# Shaping a minibinder against deoxyribose-phosphate aldolase

The surface we are covering belongs to deoxyribose-phosphate aldolase from Corynebacterium. It is mostly helical, with adjoining loops, and mixes hydrophobic side chains with charged ones. Our binder has 84 residues and three helices. All structures and binding outcomes here come from computational prediction, and none from an assay.

Here is the target: MVLTPTRVDIPAALAQARSTGEKVVLPAGWVQPTEGLYDGATVIAAVAYPTGTSHSLIKATEARFAVQCGASEILLALDASATEENALIADIMAVREAVSEQVPVWLHEGFAGQVPQHVQDLTGARVLHVAGVGGLL

And here is the starting binder: HRDRARRRRRRRRALRRLVKEAIRSKDSKLIKSFLAIFEALREIARAELRQNSSGGDSSSSSRSERRRIRFLEELIRFIRKGLA

Predicted starting complex, target first:
């Protein structure tokens, strides 16, 4: 359902996405350099992918900037080493508050177990299973 | 089915609770992180609102940003009062 191109394959992936309705997942840092190429394709920016170990402030500002540069949706990587539910919720909510309510926020579970359903309900973010973002991971 | 405004209000209530609990428990690291995040997001929202002024203040996007700023300012006040 999603395309995860390498950097050189981004134009081909966008063309395919426009044709098929598939979405393109890019590392968040690739969104600004490719702004203007999307032409109706839906781009998901992968924030802190795959380890999710960036500080929540960095995740939130990365998500906000990616949306400002043309990303339509966010995929947020979660830190497998986080041991407290309140810290997990705070991390997700920082990103949720950084972007418009119309922007879907997806969760990448990373190497951790499943995100509890009540956390997804509370934050309004849902798990999306994606691998190989950027053709690397 | 889903009401975006209802979900936003529920989410914001939960965040309020987390902030108040961090203050009550004197969790200095979480409080410091919250303050930095909320102040940065507030300034970003303020900058977005200024850039959109040519489109008028009544737009749906501008109303959403003003609502976000008010919410962030509330949270910042809770933190600053809690640290006083």
């Amino acid at each position: 359902m999603v395309l995860t191109p390498t950097r050189v394959d981004i134009p081909a992936a966008l063309a395919q996405a426009r044709s098929t309705g598939e979405k393109v997942v890019l590392p968040a840092g690739w969104v600004q350099p490719t702004e203007g190429l999307y032409d109706g394709a839906t781009v998901i920016a992968a924030v802190a992918y795959p380890t999710g170990t960036s500080h929540s402030l960095i995740k939130a500002t990365e998500a906000r900037f990616a949306v400002q540069c043309g990303a339509s949706e966010i995929l947020l990587a979660l830190d497998a080493s986080a041991t407290e539910e309140n810290a997990l919720i705070a991390d997700i909510m920082a990103v949720r508050e950084a972007v418009s309510e119309q922007v879907p926020v997806w969760l990448h579970e990373g190497f951790a177990g499943q995100v509890p359903q009540h956390v997804q309900d509370l934050t309004g973010a849902r798990v999306l299973h994606v691998a190989g973002v950027g053709g690397l991971l | 089915h889903r009401d975006r405004a209802r979900r936003r209000r529920r989410r914001r209530r939960a965040l309020r609770r987390l902030v108040k609990e961090a203050i009550r428990s004197k969790d200095s690291k979480l409080i410091k992180s919250f303050l930095a995040i909320f102040e940065a997001l507030r300034e970003i929202a303020r900058a977005e609102l200024r850039q959109n002024s040519s489109g008028g203040d009544s737009s749906s996007s501008s109303r959403s940003e003003r609502r976000r700023i008010r919410f962030l300012e509330e949270l910042i006040r809770f933190i600053r009062k809690g640290l006083a």

Every substitution is in the binder. Each variant is built from, and compared with, the best design so far, which we call the parent sequence.

## 1. Binder positions 12 and 40

The variant with threonine in place of Arg12 and valine in place of Ala40 is predicted to be the weaker binder. Threonine cannot reproduce the arginine's salt bridge to target Glu97, and valine adds bulk near target Leu57. The complex has no reliable placement, so we cannot inspect new contacts.

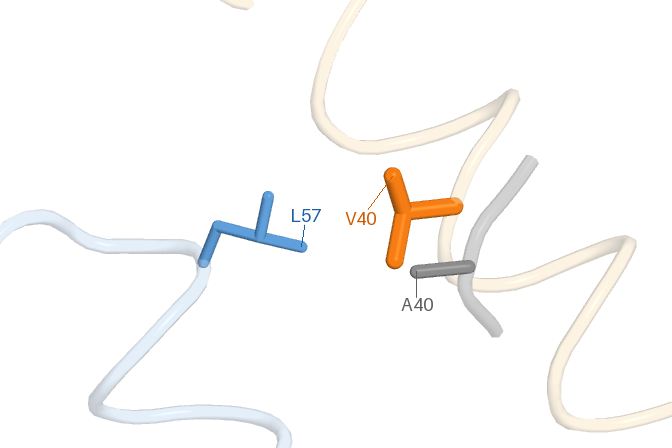
Valine in place of Ala40 near target Leu57, with the old side chain gray, the new one orange and the target blue. Only one of the repeated predictions is pictured each time, with dashes for its possible hydrogen bonds; some don't hold up in repeat predictions, and the text doesn't count them.

## 2. Binder positions 10 and 33

Glutamate in place of Arg10 and asparagine in place of Ser33 make a roughly equivalent binder, by prediction. Position 10 loses its hydrogen bond to the backbone of target Asp121, apparently at little cost. Asparagine keeps the serine's hydrogen bond to target His55. The parent sequence stays.

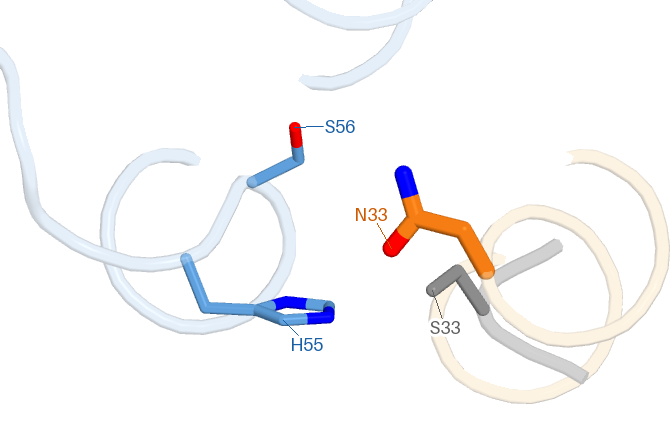
Asparagine in place of Ser33, with target His55 and Ser56.

## 3. Binder positions 12, 33 and 40

Lysine in place of Arg12, tyrosine in place of Ser33 and isoleucine in place of Ala40 yield a looser predicted binder. Lysine preserves the charge facing target Glu97, while the others enlarge small residues near target His55 and Leu57. Crowding is plausible, but the docking is too uncertain to tell.

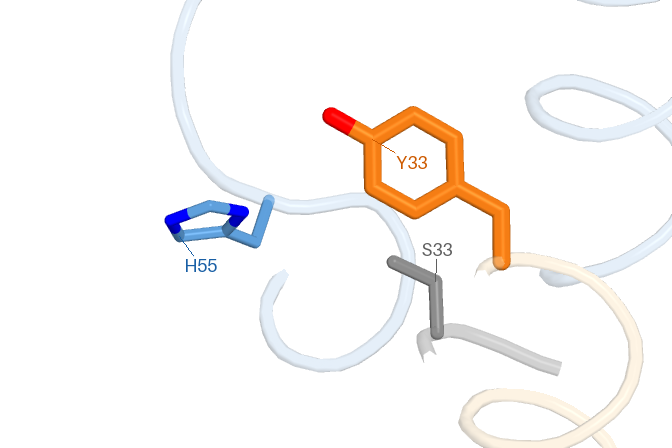
Tyrosine in place of Ser33, with target His55.

## 4. Binder positions 8, 33 and 68

Think of methionine in place of Arg8, alanine in place of Ser33 and glutamate in place of Arg68 as a predicted downgrade. No dependable complex emerges. Alanine lacks the hydroxyl that bonded to target His55, and glutamate cannot donate the hydrogen bond Arg68 made to the backbone of target Glu97.

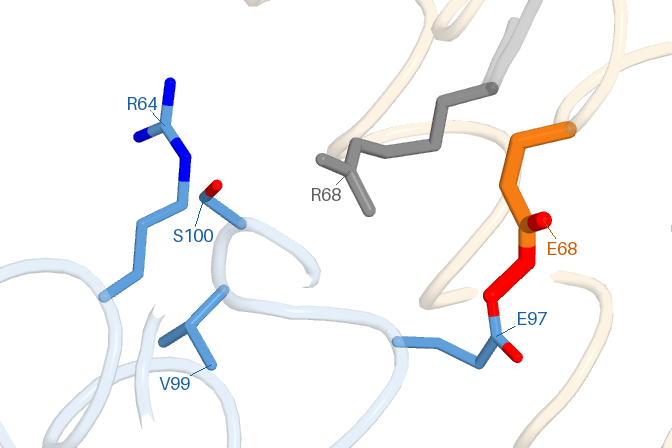
Glutamate in place of Arg68, with target Arg64, Glu97 and Val99.

## 5. Binder positions 10, 12 and 48

With lysine in place of Arg10, tyrosine in place of Arg12 and aspartate in place of Glu48, the variant is expected to lose affinity. The originals engaged target Asp121, Glu97 and Gln68, respectively. Tyrosine is the least conservative change, but an unsettled binding mode leaves the cause open.

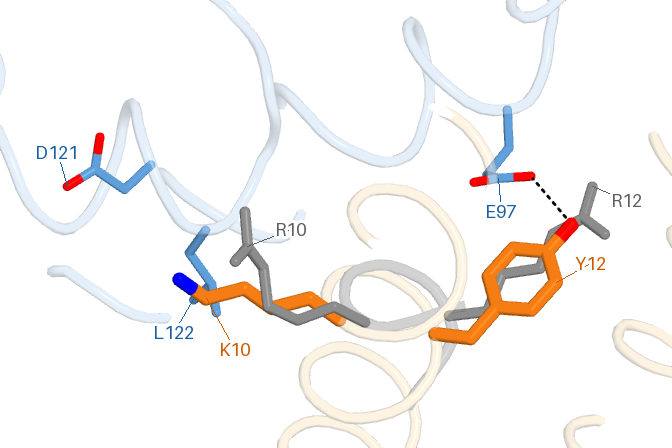
Tyrosine in place of Arg12 and lysine in place of Arg10, with target Glu97, Asp121 and Leu122.

## 6. Binder positions 34 and 65

The variant carrying tyrosine in place of Phe34 and alanine in place of Glu65 is modelled as the weaker binder. It adds a hydroxyl to a ring that rested on target Ala90 and removes a salt bridge partner of target Arg64. Its position on the target is unresolved.

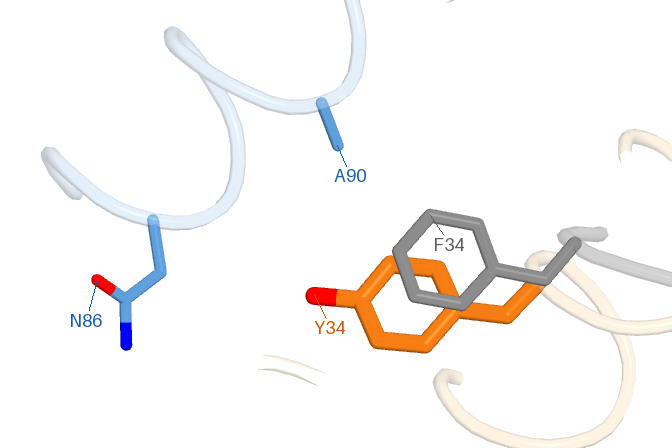
Tyrosine in place of Phe34, with target Asn86 and Ala90.

## 7. Binder positions 11, 12 and 71

Glutamate in place of Arg11, lysine in place of Arg12 and lysine in place of Phe71 make a poorer predicted binder. Arg11 lay across target Met93 and paired with target Glu101, which glutamate would probably repel. The ring against target Glu97 goes too, and no convincing arrangement results.

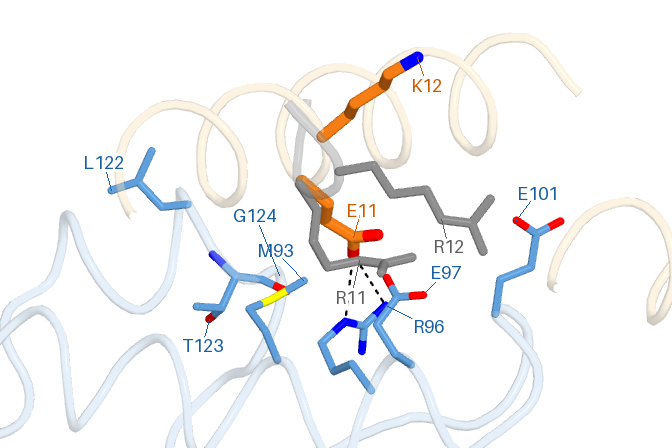
Glutamate in place of Arg11 and lysine in place of Arg12, with target Met93, Glu97 and Glu101.

## 8. Binder positions 44 and 48

Phenylalanine in place of Ile44 and aspartate in place of Glu48 yield a far tighter predicted binder. On helix 2, isoleucine touched only target Arg64. The ring also covers target Thr61, and its backbone hydrogen-bonds to Arg64. Aspartate trades a hydrogen bond with target Gln68 for a salt bridge with Arg64, while binder Arg68 gains one with target Glu97.

Surrounding Arg64 with both a ring and an acid plausibly explains the gain, though we cannot divide the credit. This becomes the parent sequence.

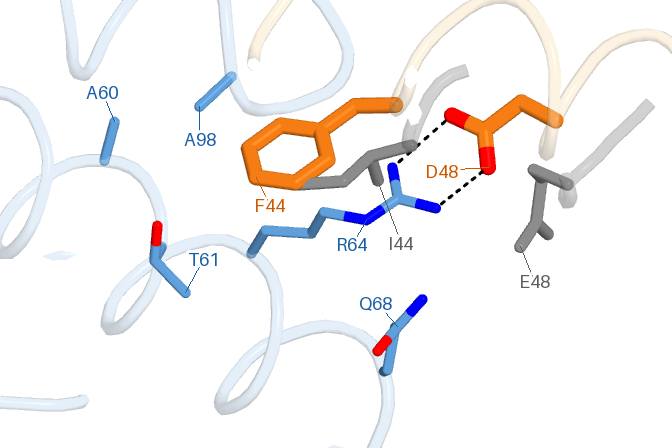
Phenylalanine in place of Ile44 and aspartate in place of Glu48, with target Thr61, Arg64 and Gln68.

## 9. Binder positions 8, 14 and 71

Alanine in place of Arg8, glycine in place of Ala14 and valine in place of Phe71 amount to a large predicted downgrade. The salt bridge from Arg8 to target Glu101 disappears, and position 71 has no lasting contact either way. Glycine only grazes target Leu122, where alanine packed, and may also loosen helix 1.

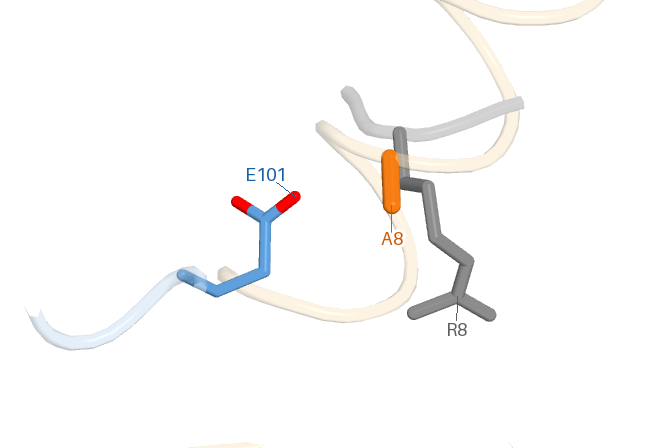
Alanine in place of Arg8, with target Glu101.

## 10. Binder positions 11, 15 and 21

With leucine in place of Arg11, asparagine in place of Leu15 and isoleucine in place of Glu21, predicted affinity falls sharply. Leucine still touches target Met93 but cannot pair with Glu101. Asparagine abandons Met93 to hydrogen-bond with target Glu97. Isoleucine's new contact with target Asn86 apparently cannot compensate.

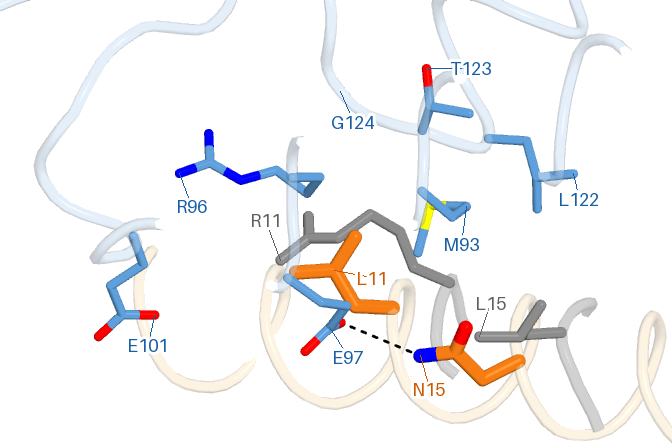
Leucine in place of Arg11 and asparagine in place of Leu15, with target Met93, Glu97 and Glu101.

## 11. Binder positions 10, 34 and 37

The variant with lysine in place of Arg10, glutamine in place of Phe34 and valine in place of Ile37 is the stronger predicted binder. Lysine stays against target Leu122, and glutamine lets go of target Ala90. Valine keeps target Leu57 and exchanges His55 for Ser56 and Ala94.

Binder Phe44 now reaches target Ala60, and Arg11 takes over the bridge to target Glu97 from Arg12. Perhaps smaller side chains let helix 2 settle better. We carry all three forward.

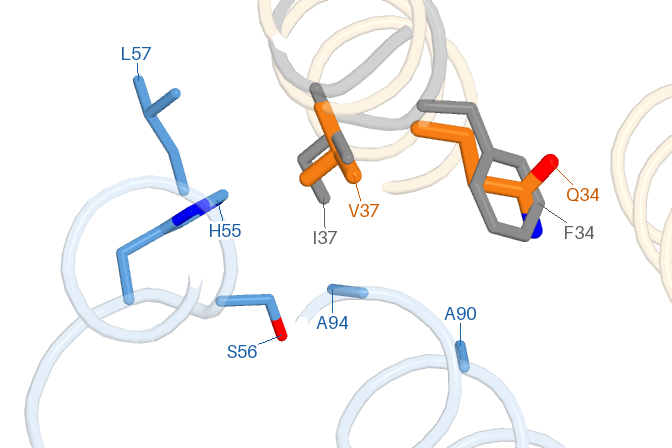
Valine in place of Ile37 and glutamine in place of Phe34, with target Leu57, Ala90 and Ala94.

## 12. Binder positions 11, 14 and 68

Asparagine in place of Arg11, arginine in place of Ala14 and serine in place of Arg68 make a much poorer predicted binder. The new arginine reaches target Ile89, but the salt bridges from positions 11 and 68 to the target's Glu97–Glu101 patch vanish. Short, neutral side chains seem ill suited to this acidic surface.

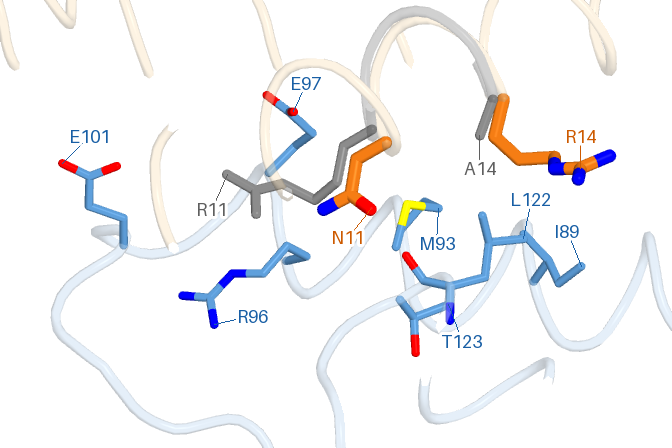
Asparagine in place of Arg11 and arginine in place of Ala14, with target Ile89, Glu97 and Glu101.

## 13. Binder positions 40, 41 and 68

Asparagine in place of Ala40, phenylalanine in place of Leu41 and serine in place of Arg68 yield a far looser predicted binder. Leucine fitted against target Glu97 and Ala98, and arginine paired with Glu97. Added bulk and lost charge could both matter, but there is no trustworthy complex to examine.

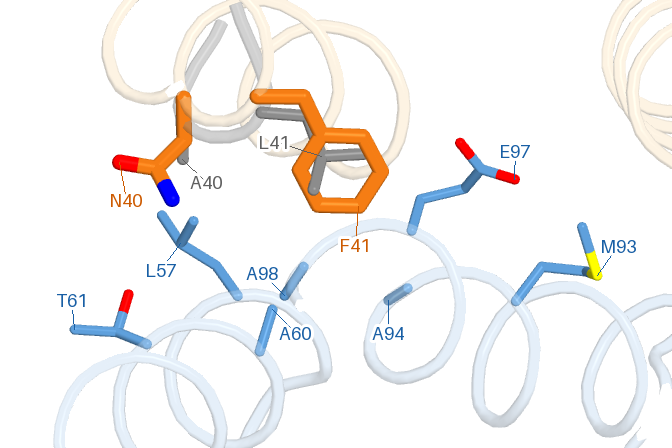
Phenylalanine in place of Leu41 and asparagine in place of Ala40, with target Leu57, Glu97 and Ala98.

## 14. Binder positions 4, 8 and 38

Think of glutamate in place of Arg4, alanine in place of Arg8 and aspartate in place of Phe38 as about neutral for predicted binding. Position 4 still touches target Glu101, and position 38 remains unengaged. The Arg8 bridge to Glu101 goes, but binder Arg7 forms one, which may compensate. We keep the parent sequence.

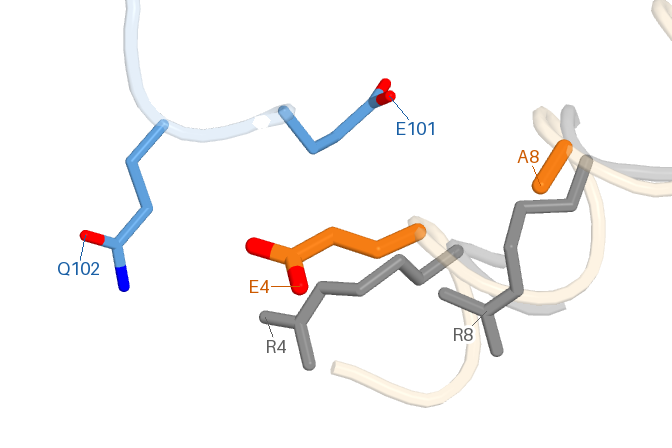
Glutamate in place of Arg4 and alanine in place of Arg8, with target Glu101 and Gln102.

## 15. Binder positions 8, 11 and 44

With tyrosine in place of Arg8, glutamine in place of Arg11 and glutamine in place of Phe44, affinity is expected to drop. Gln11 hydrogen-bonds to the backbone of target Leu122 and Thr123, but both arginines' salt bridges are gone. Gln44 retains only target Arg64, giving up the ring's coverage of Ala60, Thr61 and Ala98.

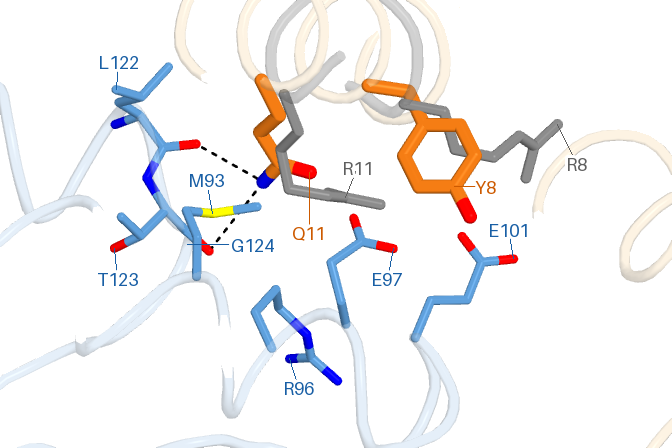
Glutamine in place of Arg11 and tyrosine in place of Arg8, with target Glu101, Leu122 and Thr123.

## 16. Binder positions 15, 37 and 48

The variant with glutamine in place of Leu15, isoleucine in place of Val37 and serine in place of Asp48 is computed to bind more weakly. Glutamine puts a polar group against target Met93, and serine reduces the salt bridge with target Arg64 to a hydrogen bond. Either could outweigh isoleucine's added contact with target His55.

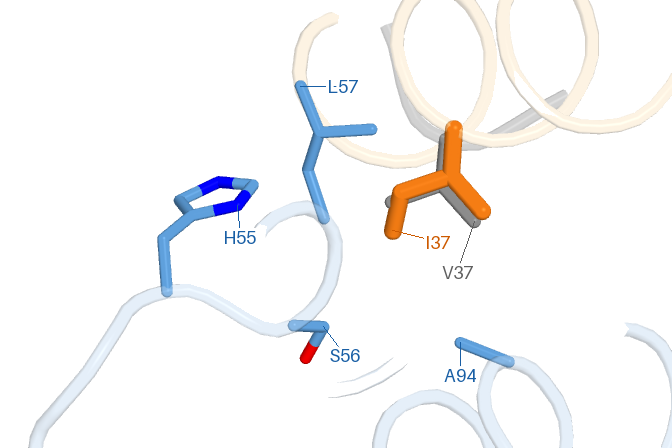
Isoleucine in place of Val37, with target His55, Ser56, Leu57 and Ala94.

## 17. Binder positions 4, 18 and 30

Glutamate in place of Arg4, isoleucine in place of Leu18 and phenylalanine in place of Leu30 make a better predicted binder. Isoleucine keeps target Asn86 and Ile89 but releases Ala90. Phenylalanine covers target Ala87 and Ala90, where leucine had no stable contact. Such small residues leave room for a ring, which may offset placing glutamate near target Glu101. This is our new parent sequence.

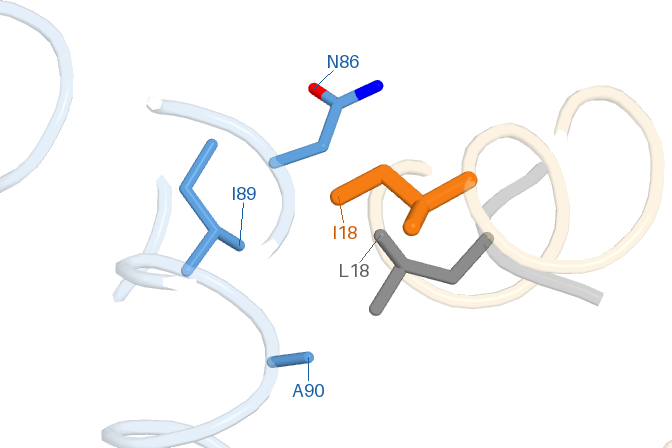
Isoleucine in place of Leu18, with target Asn86, Ile89 and Ala90.

## 18. Binder positions 8, 41 and 71

Glycine in place of Arg8, phenylalanine in place of Leu41 and leucine in place of Phe71 yield a looser predicted binder. Glycine drops the bridge to target Glu101, and leucine loses a marginal contact with target Glu97. The ring at 41 shifts from target Ala98 to Ala94, while binder Arg11 leaves target Met93, suggesting a disturbed fit.

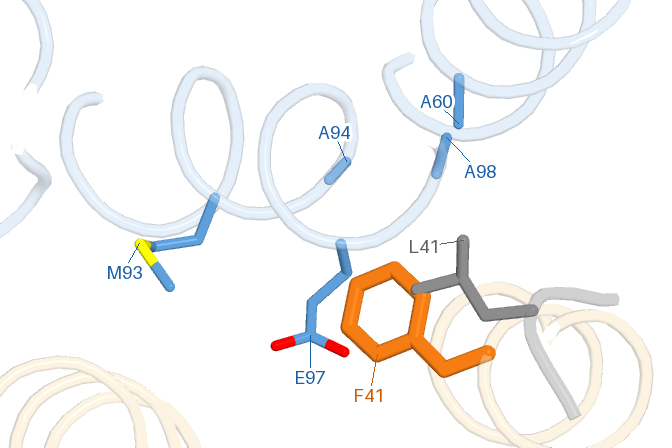
Phenylalanine in place of Leu41, with target Ala94, Glu97 and Ala98.

## What this target wants

The best design is variant 17, which includes the substitutions from variants 8 and 11. It has a confidently modelled interface and is predicted to bind far better than the start.

Its sequence is: HRDEARRRRKRRRALRRIVKEAIRSKDSKFIKSQLAVFEALREFARADLRQNSSGGDSSSSSRSERRRIRFLEELIRFIRKGLA

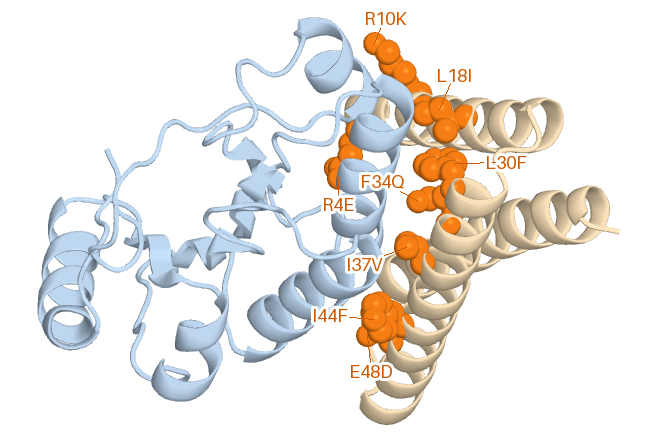
The final complex, with the target pale blue, the binder pale orange and side chains that differ from the start as orange spheres.

Because substitutions always came in groups, each preference is an inference. The predictions favor a hydrophobic center: binder Leu15 on target Met93, Ile18 on Ile89, Phe30 on Ala87 and Ala90, Val37 on Leu57 and Ala94, and Leu41 on Ala98. At the edge, a small polar residue at 33 suits target His55.

Around that center, they favor complementary charge. Binder Phe44 and Asp48 surround target Arg64, while binder Arg11, Arg12 and Arg68 meet the acidic Glu97–Glu101 patch. Arg8 joins them, though a neighboring arginine may stand in for it.

They disfavor variants that replace Arg11 or Arg68, make position 15 polar, or enlarge Ala40 or Leu41.